User: A glycine in a loop lined with backbone amides marks this site on RimI, the ribosomal protein S18 acetylase from Salinibacterium.

The target sequence is: MSTTADTSPASTFRLRPAVEADSSCVFSLLQQLEGYSPEQEAFDKNFAFLLQDEATTLFLVGADLDGTVVGYALTTITPLLHVNGSSAQLQELAVDVTRQGEGIGTALIEEVERLCREREVRQLTVPSRRSADFYERIGYRSTADFLKRTLYS

The starting design, a 91-residue minibinder, is: GLEALKKKLLELFRALVQSQKISPELAEKQTAKMKRKLDAVKTAEELKRVAIDVEFDFGGGIAGEPSGFTPEQMKELEELMRQVMAEMAAQ

How do they meet?

Expert: Every structure and outcome here is a computed prediction, and none is an experimental measurement. That glycine is target Gly101. Binder Asp57, in helix 3, hydrogen bonds to the target backbone from there to Gly105. The binder loop after helix 3 pairs with a target strand, and helix 4 lies against target Phe134 and Arg137.

User: Binder Arg49, in helix 3, forms a salt bridge with target Glu110. What does R49K do?

Expert: Computed binding stays about level, so the starting design remains the incumbent, the best so far, on which each variant is built. Lysine keeps the charge but makes no lasting target contact, which suggests the bridge contributes little.

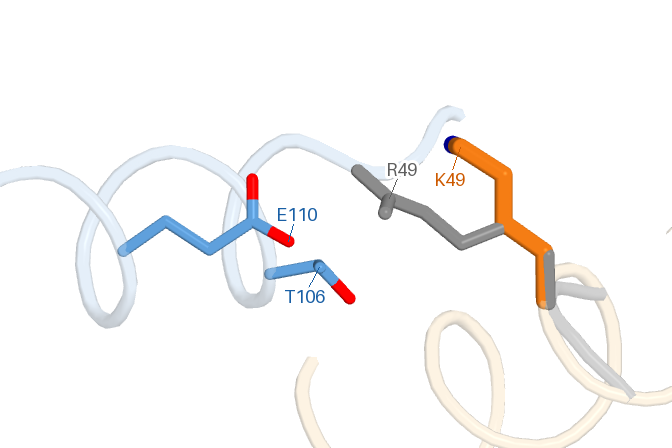
R49K is shown near target Thr106 and Glu110, with the old side chain gray, the new one orange and target residues blue. Dashes in these pictures mark polar contacts in a single prediction; the text follows the consensus of the predictions, so the two can differ.

User: Binder Phe56, also in helix 3, rests against target Gly105, Thr106, Ile109, Tyr135 and Ile138. What about F56I?

Expert: Predicted binding is essentially unchanged, and the incumbent stays. Isoleucine still meets target Gly105, Thr106 and Ile109, so the ring's longer reach to Tyr135 and Ile138 appears dispensable.

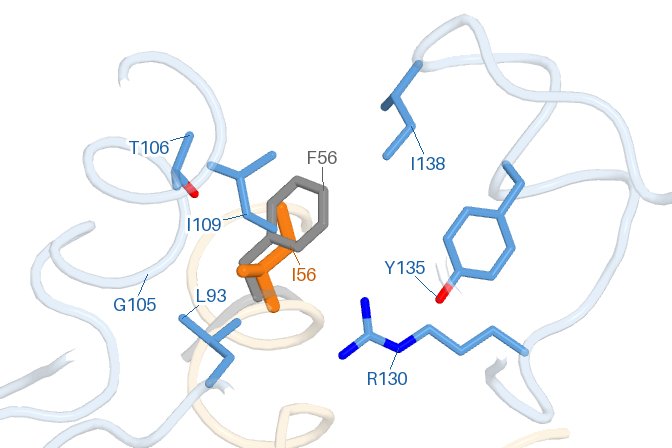
F56I is shown among target Gly105, Thr106, Ile109, Tyr135 and Ile138.

User: Binder Gln20, in helix 1, grazes target Val97 and Gln100. Binder Asp53, in helix 3, touches target Gly103 and hydrogen bonds to Thr106. How does Q20S with D53P fare?

Expert: It is a large predicted loss, with no reliable bound arrangement, and both edits are dropped. Proline cannot make aspartate's hydrogen bond and may distort the helix carrying binder Asp57, but this variant cannot separate the two edits.

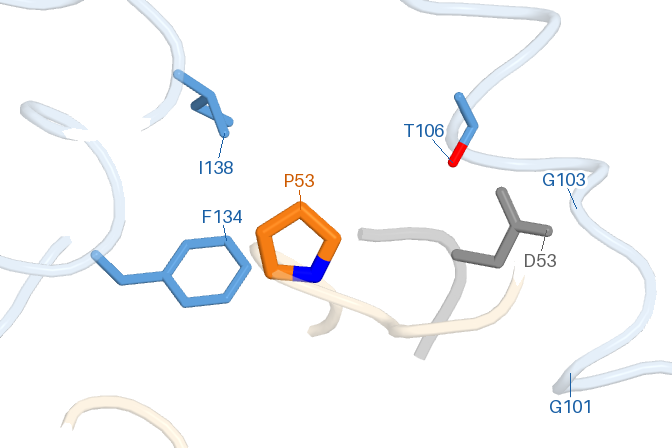
D53P is overlaid on the earlier design's pose, near target Gly103 and Thr106.

User: Suppose F56K replaces the binder ring lying between target Ile109 and Tyr135 with a charged side chain?

Expert: The variant is predicted to bind about as well as the incumbent, which stays. Lysine touches target Gly105, Thr106 and Ile109, as isoleucine does. Its hydrocarbon stem probably supplies enough packing.

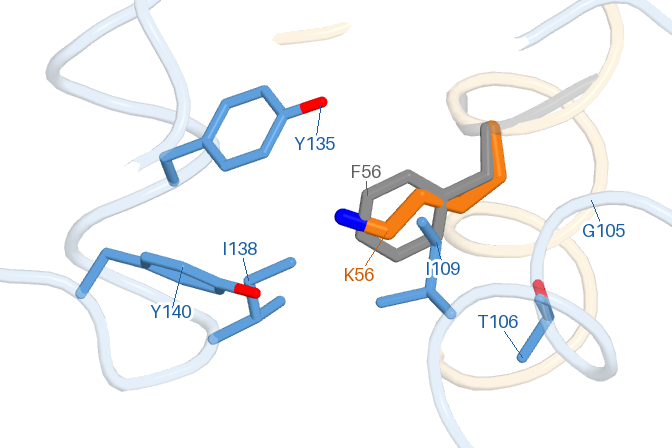
F56K appears with target Gly105, Thr106, Ile109 and Tyr135.

User: Binder Ile52, in helix 3, leans on target Ile138. Does I52L change anything?

Expert: Computed binding hardly moves, and the edit is not kept. Leucine reaches both target Phe134 and Ile138, while binder Arg82 loses its salt bridge to target Asp133. Either hydrophobic shape seems to fit.

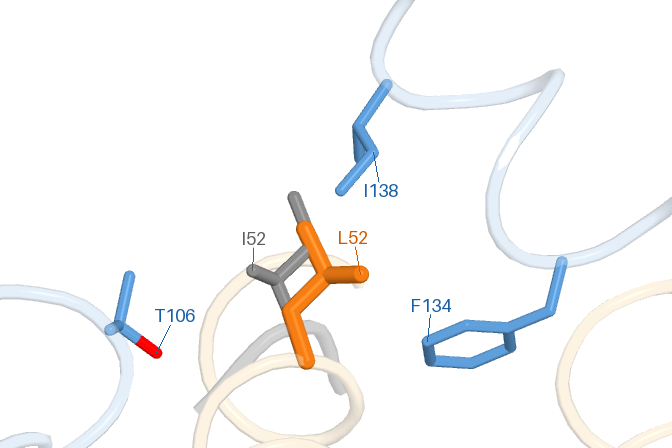
I52L is drawn beside target Phe134 and Ile138.

User: What happens with D53F alone, at the binder aspartate that meets target Gly103 and Thr106?

Expert: Computed binding goes down sharply, so the aspartate stays. No dependable pose emerges from which to read contacts. Together with the proline variant, this suggests that the spot suits a small polar side chain able to bond with target Thr106.

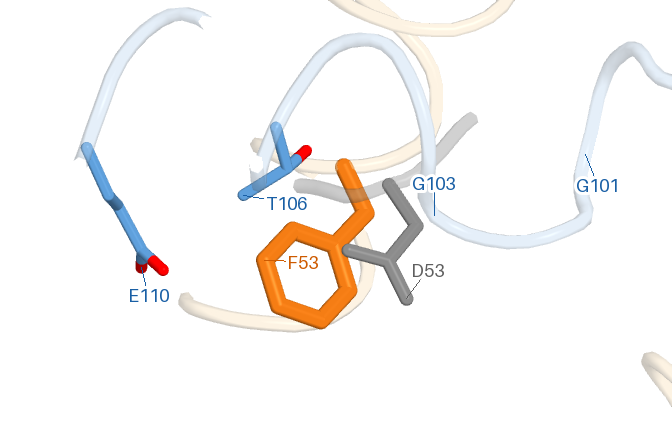
D53F is shown with target Gly101, Gly103, Thr106 and Glu110.

User: Binder Gln30, in helix 2, hydrogen bonds to the backbone of target Val97 and touches Thr98. What follows from Q30G?

Expert: This variant is predicted to bind much more weakly and is set aside. Glycine holds no steady contact, and binder Asp57 loses its bond to target Ile104. The glutamine probably helps seat the target loop, and glycine may also loosen the binder helix.

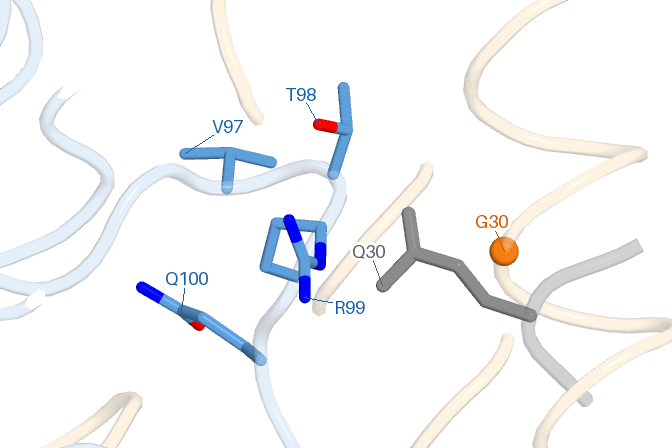
Q30G faces target Val97, Thr98, Arg99 and Gln100.

User: In helix 4, binder Leu77 sits against target Phe134. How does L77M compare?

Expert: There is no clear predicted change, so leucine remains. Methionine touches the same ring, and apparently one medium-sized hydrophobic side chain can stand in for the other.

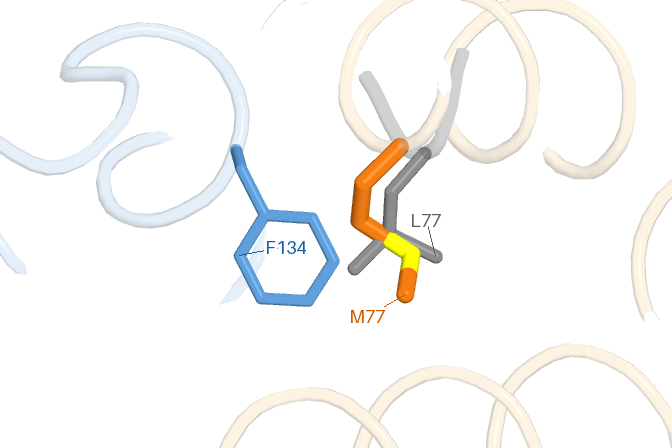
L77M is drawn next to target Phe134.

User: Binder Met34, in helix 2, covers target Gly101, and binder Phe58, in helix 3, contacts target Gln100. What about M34N with F58L?

Expert: The pair brings a large predicted loss and is discarded. The binder has no convincing placement on the target. Smaller side chains may remove support around the target loop or disturb the binder's own core, though neither edit can be blamed individually.

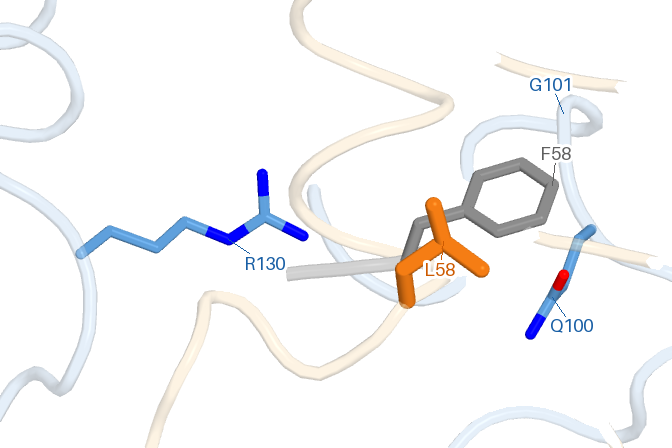
F58L is shown near target Gln100, Gly101 and Arg130.

User: Binder Leu26, in helix 2, only brushes target Thr98, and binder Ser67, in the loop, only brushes target Arg130. What do L26K and S67Q do together?

Expert: Computed binding goes up, and this variant becomes the incumbent. Binder Lys26 remains marginal, while Gln67 meets target Leu33 in place of binder Ile62. Binder Gln30 adds a bond to the backbone of target Gln100, and binder Pro66 reaches target Arg129. The binder loop may settle differently, but the credit belongs to the pair.

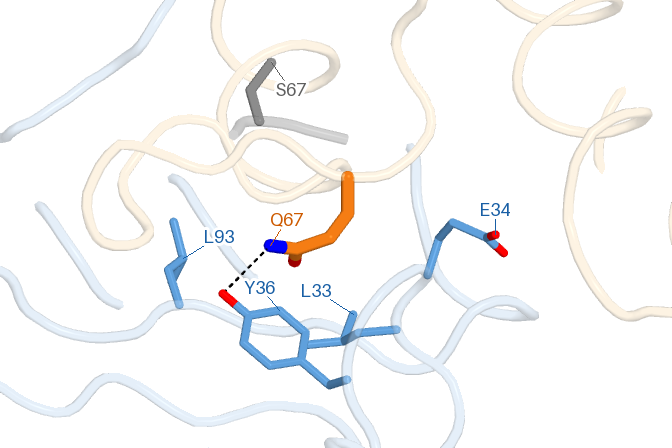
S67Q is shown near target Leu33, Glu34 and Tyr36, with the old binder overlaid on the new pose.

User: Binder Met81, in helix 4, lies across target Phe134 and Arg137. How does M81N turn out?

Expert: Computed binding goes down steeply, and methionine is retained. Asparagine touches only target Arg137. Binder Leu77 also leaves target Phe134, and binder Glu55 leaves target Tyr135. A short polar group is probably a poor cover for this aromatic patch.

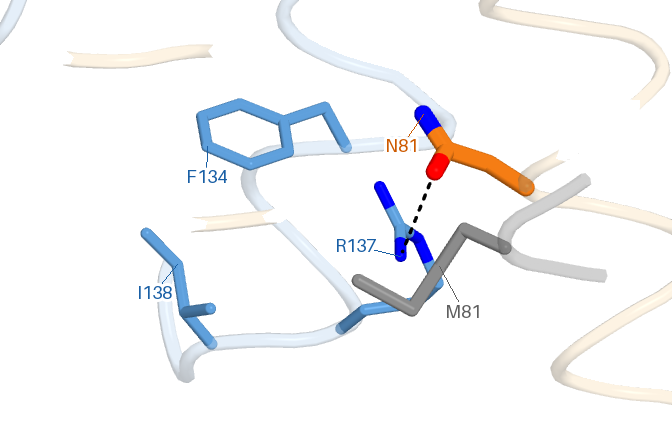
M81N appears beside target Phe134, Arg137 and Ile138.

User: Phe69, in the binder loop, rests on target Arg130. What is the effect of F69I?

Expert: The result is a predicted loss, so the incumbent stands. Isoleucine finds no stable contact, and binder Glu55 parts from target Tyr135, although new contacts form elsewhere. A flat ring probably lies along arginine better than a branched side chain does.

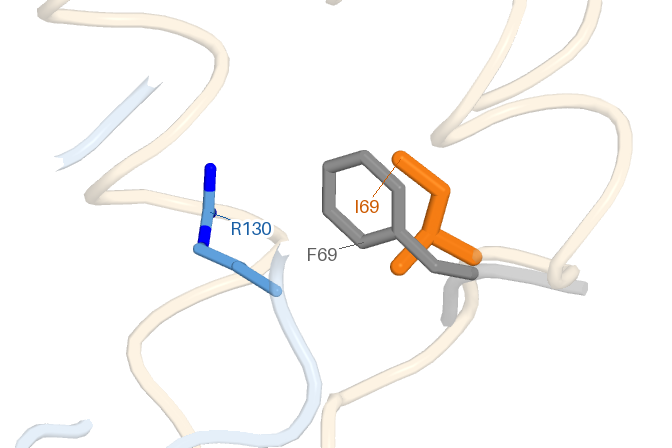
F69I is shown with target Arg130.

User: Binder Ala51, in helix 3, scarcely reaches target Phe134. What does A51I do?

Expert: The variant is predicted to bind more tightly and takes over as incumbent. Isoleucine packs against target Phe134, as binder Glu78 now does, though binder Gln67 lets go of target Leu33. The larger hydrophobic side chain likely fills space beside the ring.

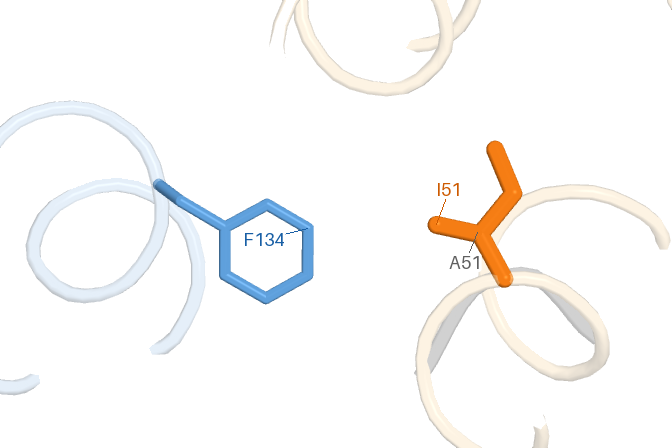
A51I is drawn alongside target Phe134.

User: Binder Glu55, in helix 3, forms a salt bridge with target Arg130, touches Phe134 and Tyr135, and hydrogen bonds to that tyrosine. What about E55F?

Expert: It gives a predicted gain and joins the incumbent. Phenylalanine gives up the polar bonds and nestles against target Ser131, Phe134 and Tyr135, while binder Gly61 gains a backbone bond with target Leu93. This aromatic surface probably prefers a ring to a carboxylate, which is costly to strip of water.

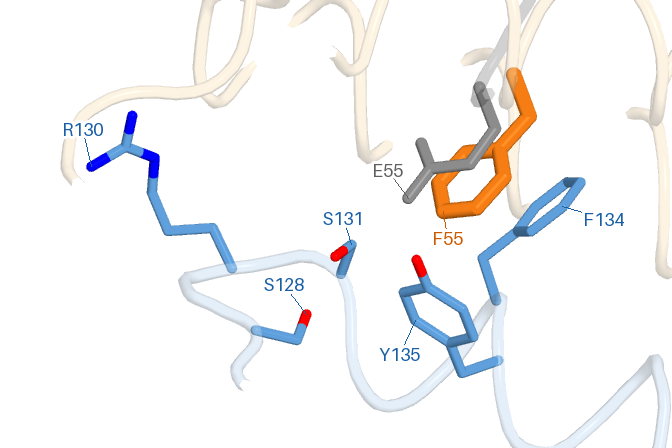
E55F sits among target Arg130, Ser131, Phe134 and Tyr135.

User: Binder Met85, in helix 4, touches target Arg137. How does M85D fare?

Expert: Computed binding is about the same, and the edit is not carried forward. Aspartate forms a salt bridge with that arginine, which plausibly just offsets the packing it replaces.

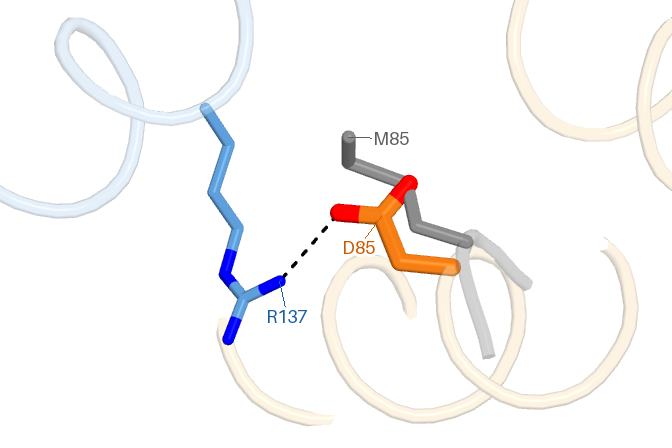
M85D is shown opposite target Arg137.

User: Binder Asp57 touches target Val95, Gln100 and Gly103 and bonds to the backbone from Gly101 to Gly105. What happens with D57A?

Expert: A large predicted loss follows, and aspartate stays. Alanine touches only target Val97, and binder Gln30 loses its bond to that residue too. The loop's amides likely form a cradle for a negative charge, which a methyl group cannot satisfy.

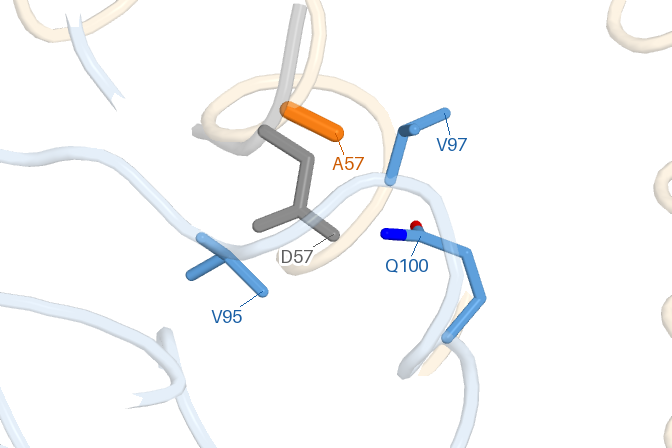
D57A is shown near target Val95, Val97 and Gln100, with the old binder overlaid on the new pose.

User: In the incumbent, binder Phe56 touches target Leu93 as well as its original partners. What does F56N do?

Expert: Predicted binding holds steady, leaving the incumbent in place. Asparagine contacts target Gly105, Thr106 and Ile109 and hydrogen bonds to Thr106. Isoleucine and lysine share that footprint, so it may be all this position needs.

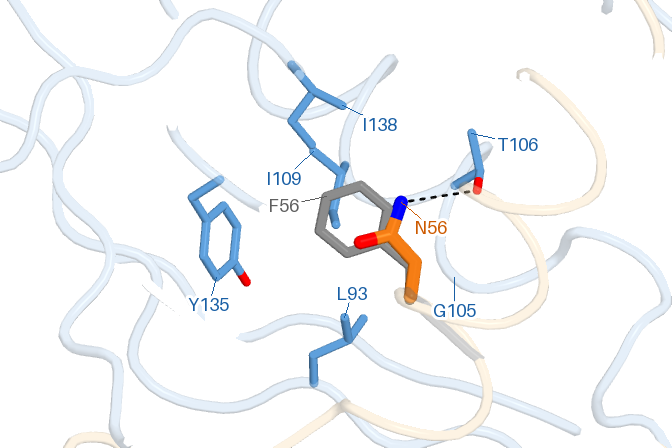
F56N appears among target Leu93, Gly105, Thr106, Ile109 and Tyr135.

User: Binder Gln30 now bonds to the backbone of target Val97 and Gln100 while touching Thr98. How does Q30Y compare?

Expert: It is predicted to bind more weakly and is not adopted. Tyrosine keeps the contact with target Thr98 but makes neither bond, and binder Phe13 slips off target Gly101. As with glycine, the missing hydrogen bonding is the likely cost.

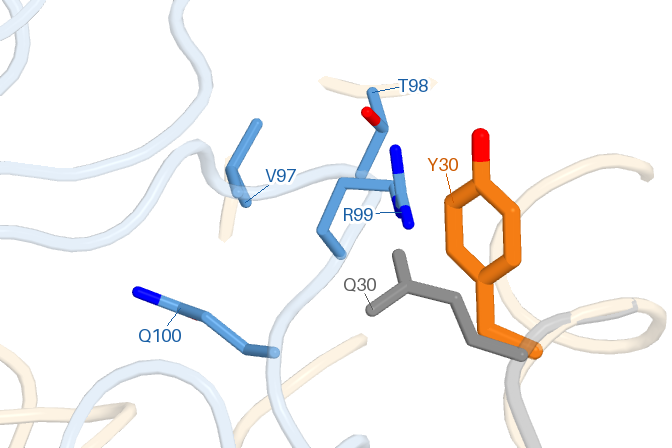
Q30Y is drawn with target Val97, Thr98, Arg99 and Gln100.

User: Which design is best overall?

Expert: The incumbent carrying L26K, A51I, E55F and S67Q, a large predicted gain over the start, with a confidently modelled interface.

Its sequence is: GLEALKKKLLELFRALVQSQKISPEKAEKQTAKMKRKLDAVKTAEELKRVIIDVFFDFGGGIAGEPQGFTPEQMKELEELMRQVMAEMAAQ

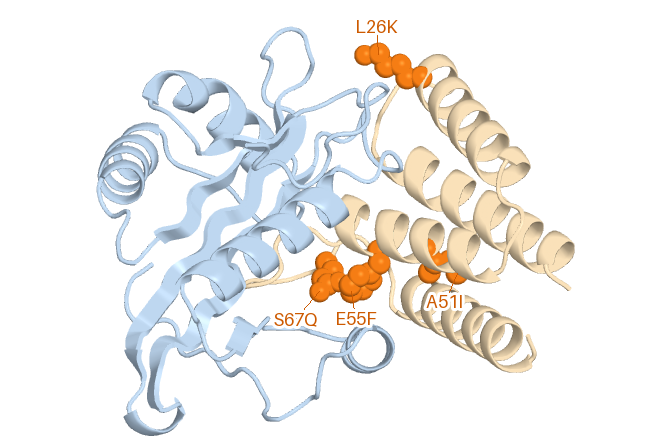
The final complex shows the target in pale blue and the binder in pale orange, with side chains that differ from the start as orange spheres.

User: What does this target want from a binder?

Expert: The predictions favor polar partners for the target loop around Gly101. These are aspartate at binder position 57 for the backbone amides, glutamine at 30 for the neighboring backbone, and aspartate at 53 beside target Thr106. Binder Met34 and Phe58 look worth keeping, though they are tested only together.

Around target Phe134 and Tyr135, the predictions favor hydrophobic cover from binder Ile51, Phe55 and Met81, with binder Phe69 retained nearby. Binder Lys26 and Gln67 are favored as a pair, for reasons the final contacts do not explain. Binder positions 49, 52, 56, 77 and 85 tolerate the replacements tried, and adding or removing a peripheral salt bridge barely shifts computed binding.

The changes to avoid are removing the side chains that bond to the target loop, putting a bulky ring or probably a proline at binder position 53, and placing a short polar residue at binder position 81, over the aromatic patch.